Target, a DUF3224 domain-containing protein from Nitrososphaerota: MVLGELIEDESGKITGHRILDVEGPKIERSFTMAGEYKGIQATDIGTFWTVMRQGAEAEPIMYADAQGVITAKDGEGMATYTAQGIGRFTSPGKEKVRFHGSVFFRTTLTGGRRLSFLDNMVGVFEYEGDEEGNCSVKVWEWK

Starting minibinder: ISAAEIAGETPAERRFKIAKLTELKSGLKGMARQVRIKMKRDGATPEDEEELAALLQQIEETKADIAALRQ

A model of the two together, with the target as the first chain:
């Protein structure tokens, strides 16, 4: 089996917007999310930027590039990640979006602790966002 | 497929332009939401009210541009 179990299930809010380029547009968003990482409660604070690009038959596609820091709520571990994904509007005119892609986690030798299972883990993610700034993410391990 | 369709003048290219403006509108709406949150948290200042008004105007102009493209 290429895909493992669900390792992350979280939700939260977009906490900032920054227009980097009106021509793309290129927009940076910051976020705070919280949820479970294999049963461990943690927060996920980070940023991603998106640009629009033209897909086949001029389909509007979003490309996203993200990074963040995951902290166990008891202060008992930290991990970092980078991710890239492709997104589409799921309801034209309603500004809901869905991205999917890959995520790469790291920890330090001493900082991972309860989150050490994330070190060098490769996952696949699903992200959903709405026009109110609500967002959610699920990650499955890609073995 | 005509040369004009390859050059992006197709109905699909028009939809793509609309999608770009829709995403810009989303960014402006997000910025406005953050200003409102700050005003509620810290109390509204004249600078906050001016910034919010400018963002709301830009949102309306973007909506008008989208409507013009859908015509």
């Amino acid at each position: 089996m290429v895909l493992g179990e669900l390792i992350e299930d979280e939700s939260g809010k977009i906490t900032g917007h920054r227009i980097l380029d009106v021509e793309g547009p290129k927009i940076e968003r910051s976020f705070t999310m919280a949820g479970e990482y294999k049963g461990i409660q943690a927060t996920d604070i980070g940023t991603f930027w998106t640009v629009m690009r033209q897909g086949a038959e001029a389909e509007p596609i979003m490309y996203a590039d993200a990074q963040g820091v995951i902290t166990a709520k008891d202060g008992e571990g930290m991990a970092t990640y980078t991710a890239q994904g492709i997104g589409r509007f799921t309801s034209p005119g309603k500004e809901k979006v869905r991205f999917h892609g890959s995520v790469f986690f790291r920890t330090t030798l001493t900082g991972g602790r309860r989150l050490s299972f994330l070190d060098n883990m490769v996952g696949v993610f699903e992200y959903e966002g709405d026009e109110e700034g609500n967002c959610s993410v699920k990650v499955w391990e890609w073995k | 497929i005509s040369a004009a369709e390859i050059a992006g003048e197709t109905p699909a290219e028009r939809r793509f332009k609309i999608a770009k403006l829709t995403e810009l509108k989303s960014g402006l709406k997000g910025m406005a939401r953050q200003v409102r949150i700050k005003m509620k948290r810290d109390g509204a200042t004249p600078e906050d009210e001016e910034e919010l008004a400018a963002l709301l105007q830009q949102i309306e102009e973007t909506k008008a541009d989208i409507a013009a493209l859908r015509q």

Every structure and binding outcome here is computed rather than measured.

## Round 1

Is the binder's Glu13Met variant predicted to bind more strongly than the starting design?

Prediction: No, it appears to bind far more weakly. Glu13, in the binder's second helix, only grazes target Gln54 and Ala58, yet with methionine there the binder has no reliable placement. Such slight contacts do not explain the loss. The starting design remains the current lead.

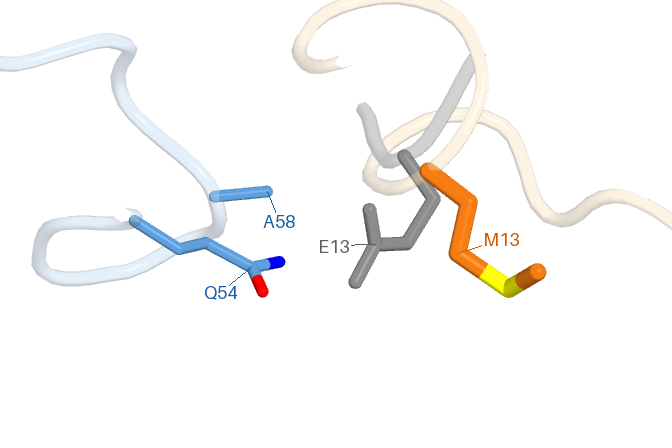
Glu13Met overlaid on the earlier pose, with the old side chain gray, the new one orange, and target Gln54 and Ala58 blue. These views use one predicted model apiece and draw its polar contacts as dashes; only those that persist from model to model count as bonds in the text.

## Round 2

How does Phe16Trp + Glu23His alter the modelled interaction?

Prediction: It is essentially unaltered, so the current lead stays. In helix 2, tryptophan covers target Met52, Arg53, Gln54 and Pro60, as phenylalanine does. Histidine gives up the salt bridge to target Arg29 but still rests on target Pro25, Ile27 and Met52. It adds hydrogen bonds to target Thr50 and the Pro25 backbone, and packing against Thr50 and Phe89, while binder Lys20 slips off target Pro25. Gains and losses may cancel.

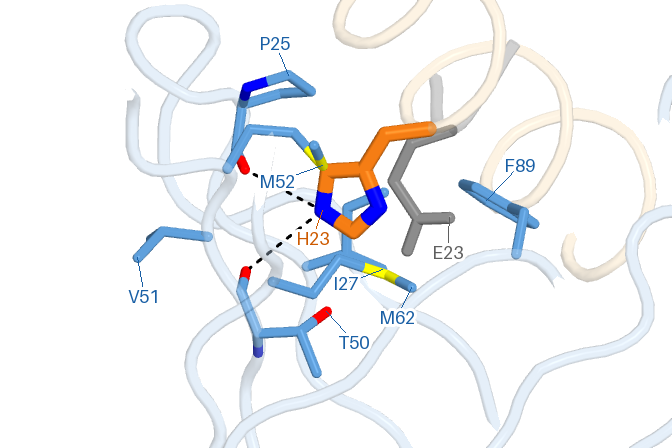
Glu23His among target Pro25, Ile27, Thr50, Met52 and Phe89.

## Round 3

Is Phe16Ile + Glu23Pro expected to give a poorer binder than the current lead?

Prediction: Yes, a much poorer one, and the pair is dropped. No dependable complex emerges to show what becomes of the packing around binder Phe16 or the salt bridge from binder Glu23. Proline lacks the backbone NH that a helix relies on and may distort helix 2, though its effect cannot be separated from that of isoleucine.

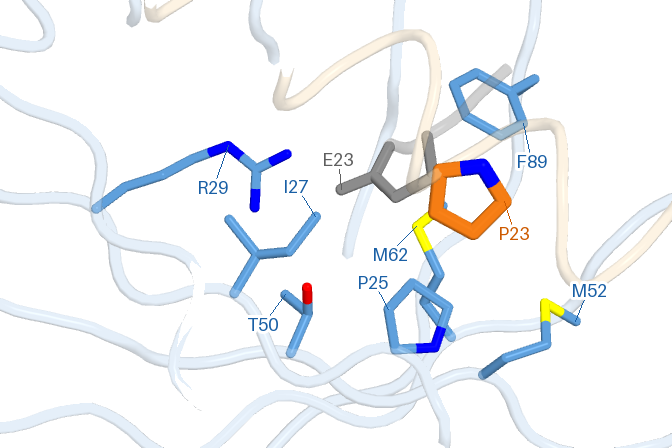
Glu23Pro beside target Pro25, Ile27, Arg29 and Met52.

## Round 4

True or false: Ala19Ser + Ser26Asn would cost the binder some predicted binding.

Prediction: True; much is lost, and the current lead stands. In helix 2, binder Ala19 rests on target Pro60, while binder Ser26 skims target His17, Arg29 and Glu95. The variant cannot be placed with confidence. A hydroxyl may suit the nonpolar proline ring poorly, or asparagine may crowd its neighbours.

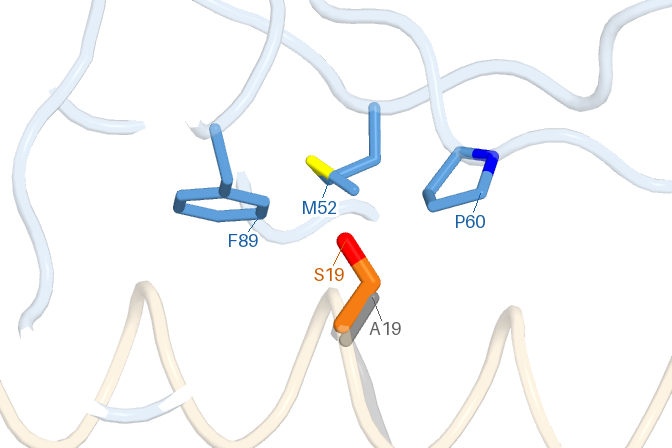
Ala19Ser overlaid on the earlier pose, near target Met52, Pro60 and Phe89.

## Round 5

Does modelled binding survive Lys20Thr intact?

Prediction: Yes, more or less, though the substitution is not adopted. Binder Lys20, in helix 2, hydrogen-bonds to the backbone of target Glu23 and lies along target Pro25 and Met52. The shorter threonine reaches only Met52, and binder Gln34 also loses touch with target Thr15. Lysine's extra reach seems dispensable.

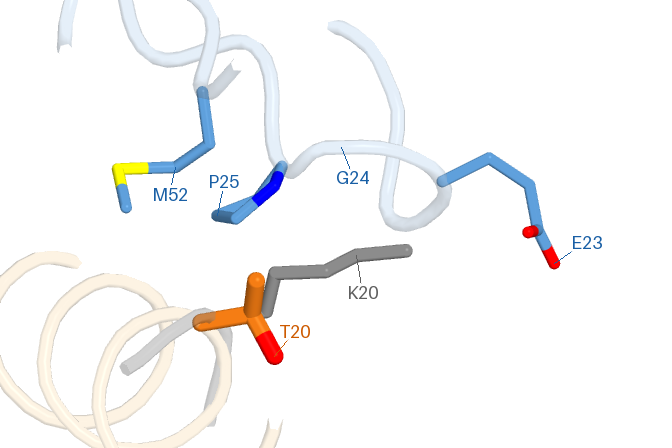
Lys20Thr with target Glu23, Gly24, Pro25 and Met52.

## Round 6

Does Lys29Arg improve predicted binding, or is it a liability?

Prediction: It improves binding and joins the current lead. Binder Lys29, in helix 2, forms a salt bridge with target Glu95. Arginine keeps that bridge, packs against the same glutamate and also pairs with target Glu132, while binder Ser26 settles against target Glu95. The broad, positive guanidinium group probably suits these acidic loops better than lysine's compact amine.

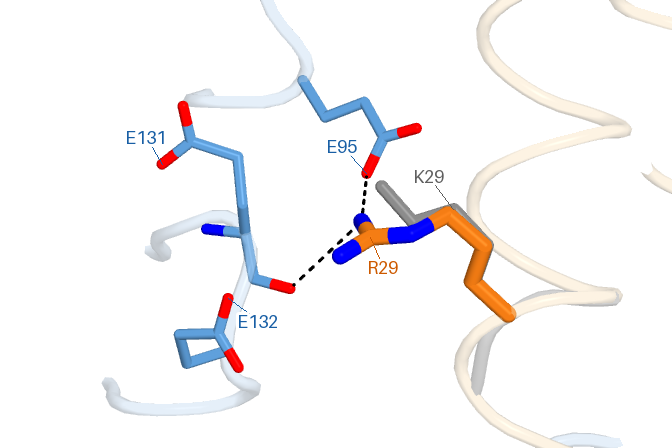
Lys29Arg with target Glu95, Glu131 and Glu132.

## Round 7

Is the Ala19Tyr + Lys20Leu variant predicted to bind more strongly?

Prediction: No, it appears far weaker and is set aside. Its position on the target is uncertain. Tyrosine may be too large for the space where binder Ala19 meets target Pro60, and leucine's side chain cannot hydrogen-bond to the backbone of target Glu23. Since Lys20Thr loses that bond harmlessly, crowding is the likelier cause, but neither substitution is tested alone.

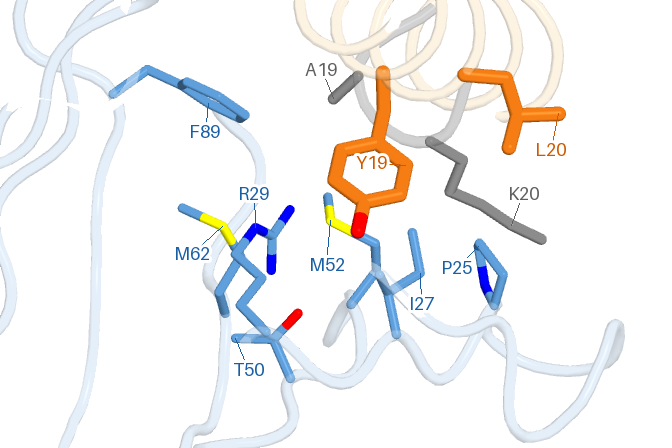
Ala19Tyr + Lys20Leu near target Pro25, Ile27, Met52 and Phe89.

## Round 8

What does Gln34Asp do to the computed interaction?

Prediction: It enhances it, and Asp34 is carried forward. Binder Gln34, late in helix 2, simply leans on target Gly16. Aspartate keeps that contact and hydrogen-bonds to the backbone and side chain of target His17, which also gains a bond to the backbone of binder Gly30. A short carboxylate seems well placed to engage this target strand.

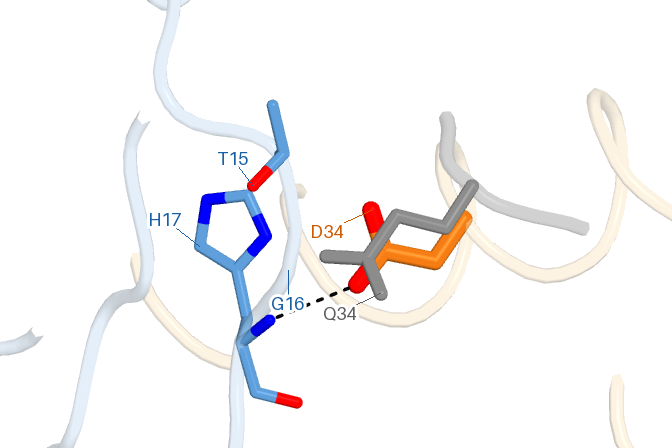
Gln34Asp beside target Thr15, Gly16 and His17.

## Round 9

Is Glu50Arg modelled as a poorer binder than the current lead?

Prediction: No, a roughly equivalent one, and Glu50 stays. This position in binder helix 3 makes no lasting contact with the target as either glutamate or arginine, which probably explains why reversing its charge matters little.

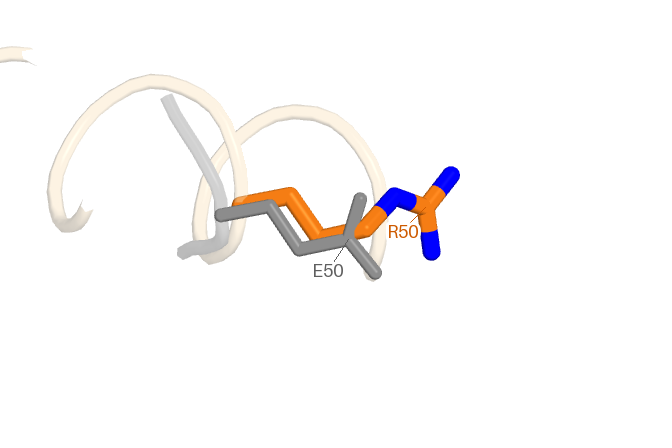
Glu50Arg, with no target residue close enough to be drawn.

## Round 10

True or false: Ala12Glu is expected to cost some binding.

Prediction: False; binding is retained at about the same level, and the current lead is unchanged. Binder Ala12, early in helix 2, only brushes target Glu57 and Ala58. The longer glutamate packs against them, but any benefit may be offset by bringing like charges together.

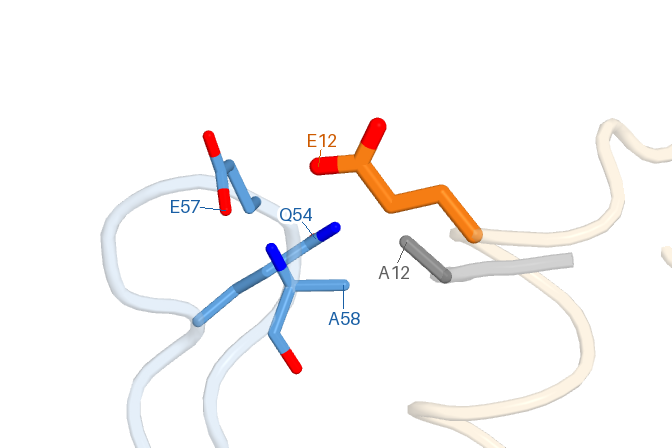
Ala12Glu near target Gln54, Glu57 and Ala58.

## Round 11

Does predicted binding come through Phe16Leu intact?

Prediction: Yes, essentially intact, though the current lead keeps Phe16. The binder's phenylalanine spans target Met52, Arg53, Gln54 and Pro60. Leucine holds only Gln54 and Pro60, and binder Lys20 loses its bond to the backbone of target Glu23. A smaller hydrophobic side chain apparently suffices here, even without an aromatic ring.

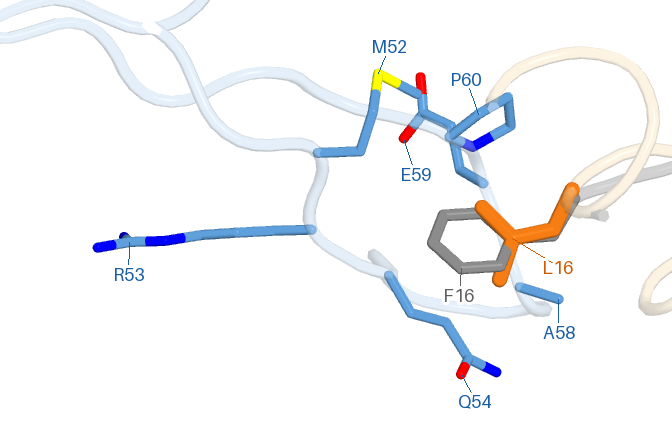
Phe16Leu with target Met52, Arg53, Gln54 and Pro60.

## Round 12

Is Asp34Asn an improvement or a liability for modelled binding?

Prediction: It is a serious liability, so Asp34 stays. Asparagine still bonds to the backbone of target His17, but loses the bond to its side chain and the packing against target Gly16. Binder Gly30 also lets go of target His17, and binder Ser26 of target Glu95. Aspartate and asparagine are nearly the same size, which suggests that the carboxylate's charge or its hydrogen-bond acceptors matter.

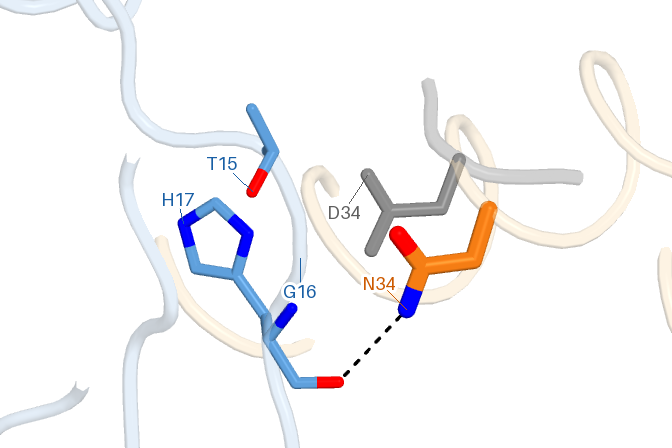
Asp34Asn beside target Thr15, Gly16 and His17.

## Round 13

Is the Phe16Asp variant predicted to bind the target more tightly?

Prediction: No, it appears to bind more weakly and is not kept. Aspartate touches and hydrogen-bonds to target Gln54 but abandons target Met52, Arg53 and Pro60. Binder Lys20 loses its bond to the target backbone, and binder Ser26 parts from target Arg29 and Glu95. Given that leucine is tolerated, this patch seems to need nonpolar bulk that a hydrogen bond cannot replace.

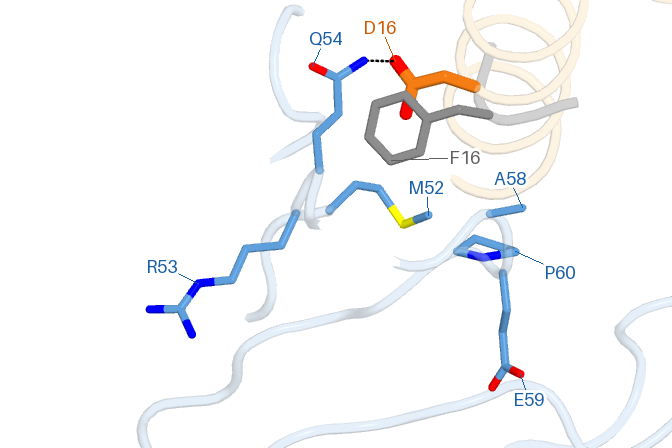
Phe16Asp with target Met52, Arg53, Gln54 and Pro60.

## Round 14

How does Ile1Met + Gly30Tyr change the predicted interaction?

Prediction: It is greatly diminished, and neither substitution is retained. Binder position 1, in a loop, has no stable target contact before or after. In helix 2, tyrosine replaces Gly30's backbone bond to target His17 with packing, and bonds to the backbone of target Glu131. Meanwhile, binder Arg29 loses its salt bridge to target Glu95, and binder Ser26 disengages from target Arg29 and Glu95. The bulky ring may displace the helix, although it is not tested alone.

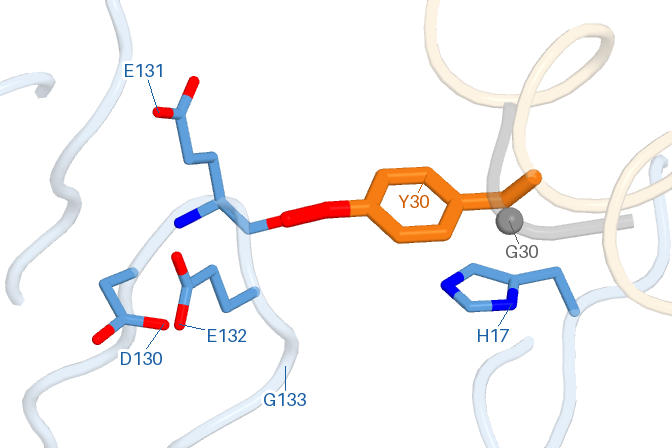
Gly30Tyr near target His17, Glu131 and Glu132.

## Round 15

Is Glu9Met + Ile59Val expected to make a poorer binder than the current lead?

Prediction: No, a better one, and both substitutions are carried forward. Binder position 9 lies in a loop and position 59 in helix 3, and neither steadily touches the target before or after. The contacts do not explain the gain, and neither substitution can be credited individually.

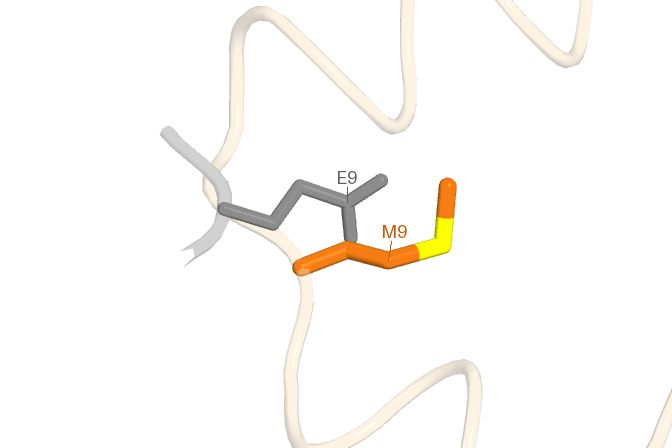
Glu9Met, with no target residue near enough to be shown.

## Round 16

True or false: Lys25Tyr + Asp34Glu would sacrifice some computed binding.

Prediction: True; a great deal is lost, and the current lead holds. The variant finds no convincing bound arrangement. Tyrosine removes the charge that pairs binder Lys25, in helix 2, with target Glu95. Glutamate preserves the charge of binder Asp34 but may be too long for its bonds to target His17. Either change, or both, could be responsible.

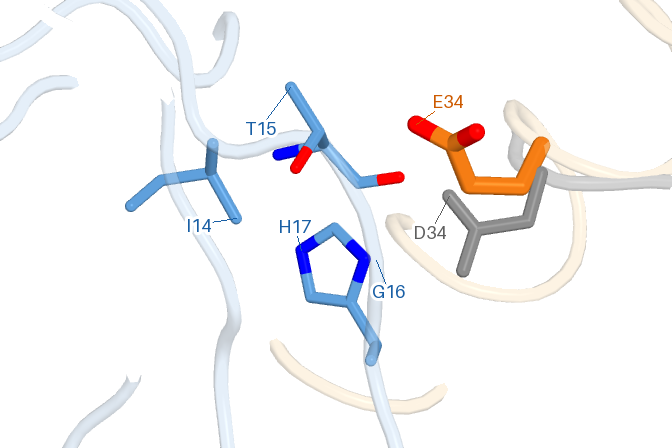
Asp34Glu overlaid on the earlier pose, beside target Thr15, Gly16 and His17.

## Round 17

Does modelled binding survive Asp34Gln intact?

Prediction: No, it weakens, so aspartate remains. Glutamine, the starting residue, lies against target Thr15 and Gly16 but makes no hydrogen bond to target His17. Binder Gly30 loses its own bond to that histidine, and binder Leu24 comes off target Pro25. This mirrors Round 8 and suggests again that packing alone is worth less here than aspartate's polar contacts.

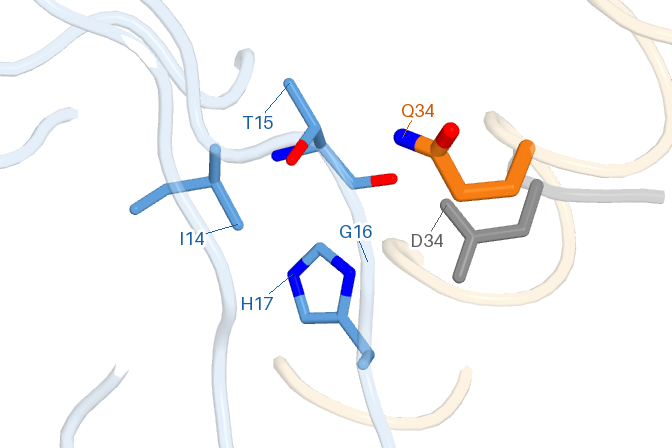
Asp34Gln with target Ile14, Thr15, Gly16 and His17.

## Round 18

Does Leu24Phe + Gly27Gln help predicted binding, or is it a liability?

Prediction: It is a major liability and is left out. In helix 2, binder Leu24 nestles against target Ile19 and Pro25, while binder Gly27 lightly touches target His17, Ile19, Ile27 and Arg29. With both enlarged, no trustworthy complex forms. Overcrowding is plausible, but the share of each substitution is unknown.

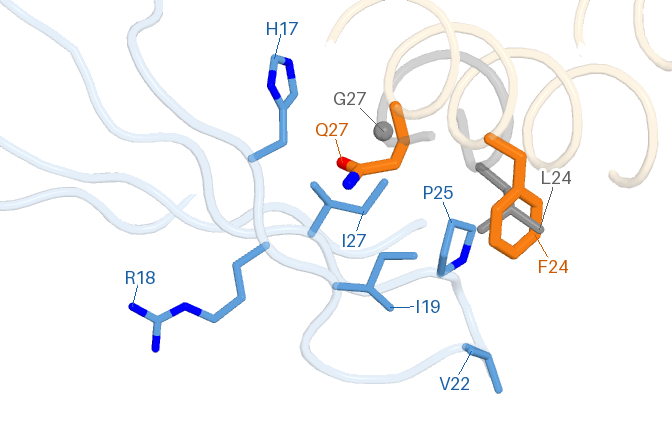
Leu24Phe + Gly27Gln near target His17, Ile19, Pro25 and Ile27.

## What the target favors

The best design overall carries Glu9Met + Lys29Arg + Gln34Asp + Ile59Val. It is predicted to bind far better than the start, with a confidently modelled interface.

Its sequence: ISAAEIAGMTPAERRFKIAKLTELKSGLRGMARDVRIKMKRDGATPEDEEELAALLQQVEETKADIAALRQ

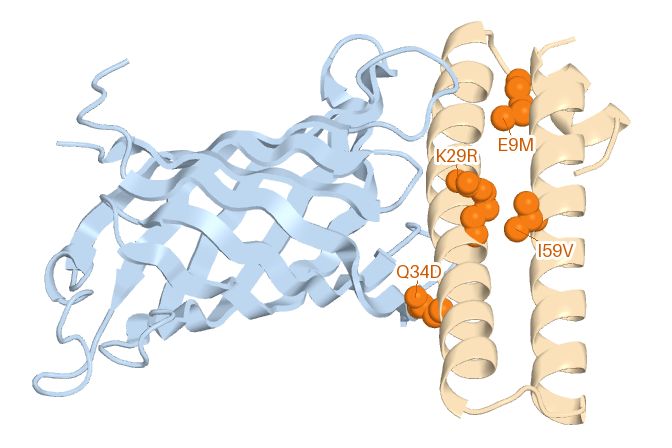
The whole final complex, with the target pale blue, the binder pale orange and the side chains that differ from the start as orange spheres.

The predictions favor an interface carried by binder helix 2. Position 16 suits a sizeable hydrophobic side chain against target Gln54 and Pro60, with leucine serving about as well as phenylalanine. Binder Leu24, Leu28 and Met31 cover target Ile19, and binder Glu23 pairs with target Arg29, though no round isolates their contributions.

Positive side chains at binder positions 25 and 29 meet target Glu95. Arginine is preferred to lysine at 29, although its bridge to target Glu132 is absent from the final model. At binder position 34, the predictions favor aspartate, which joins the Gly30 backbone in bonding to target His17. Binder Met9 and Val59 are favored as a pair, for reasons the contacts leave open.

The predictions argue against aspartate at binder position 16 and either amide at 34. More tentatively, because the evidence comes from paired substitutions, they favor keeping binder positions 19, 26, 27 and 30 small and keeping proline out of the middle of helix 2.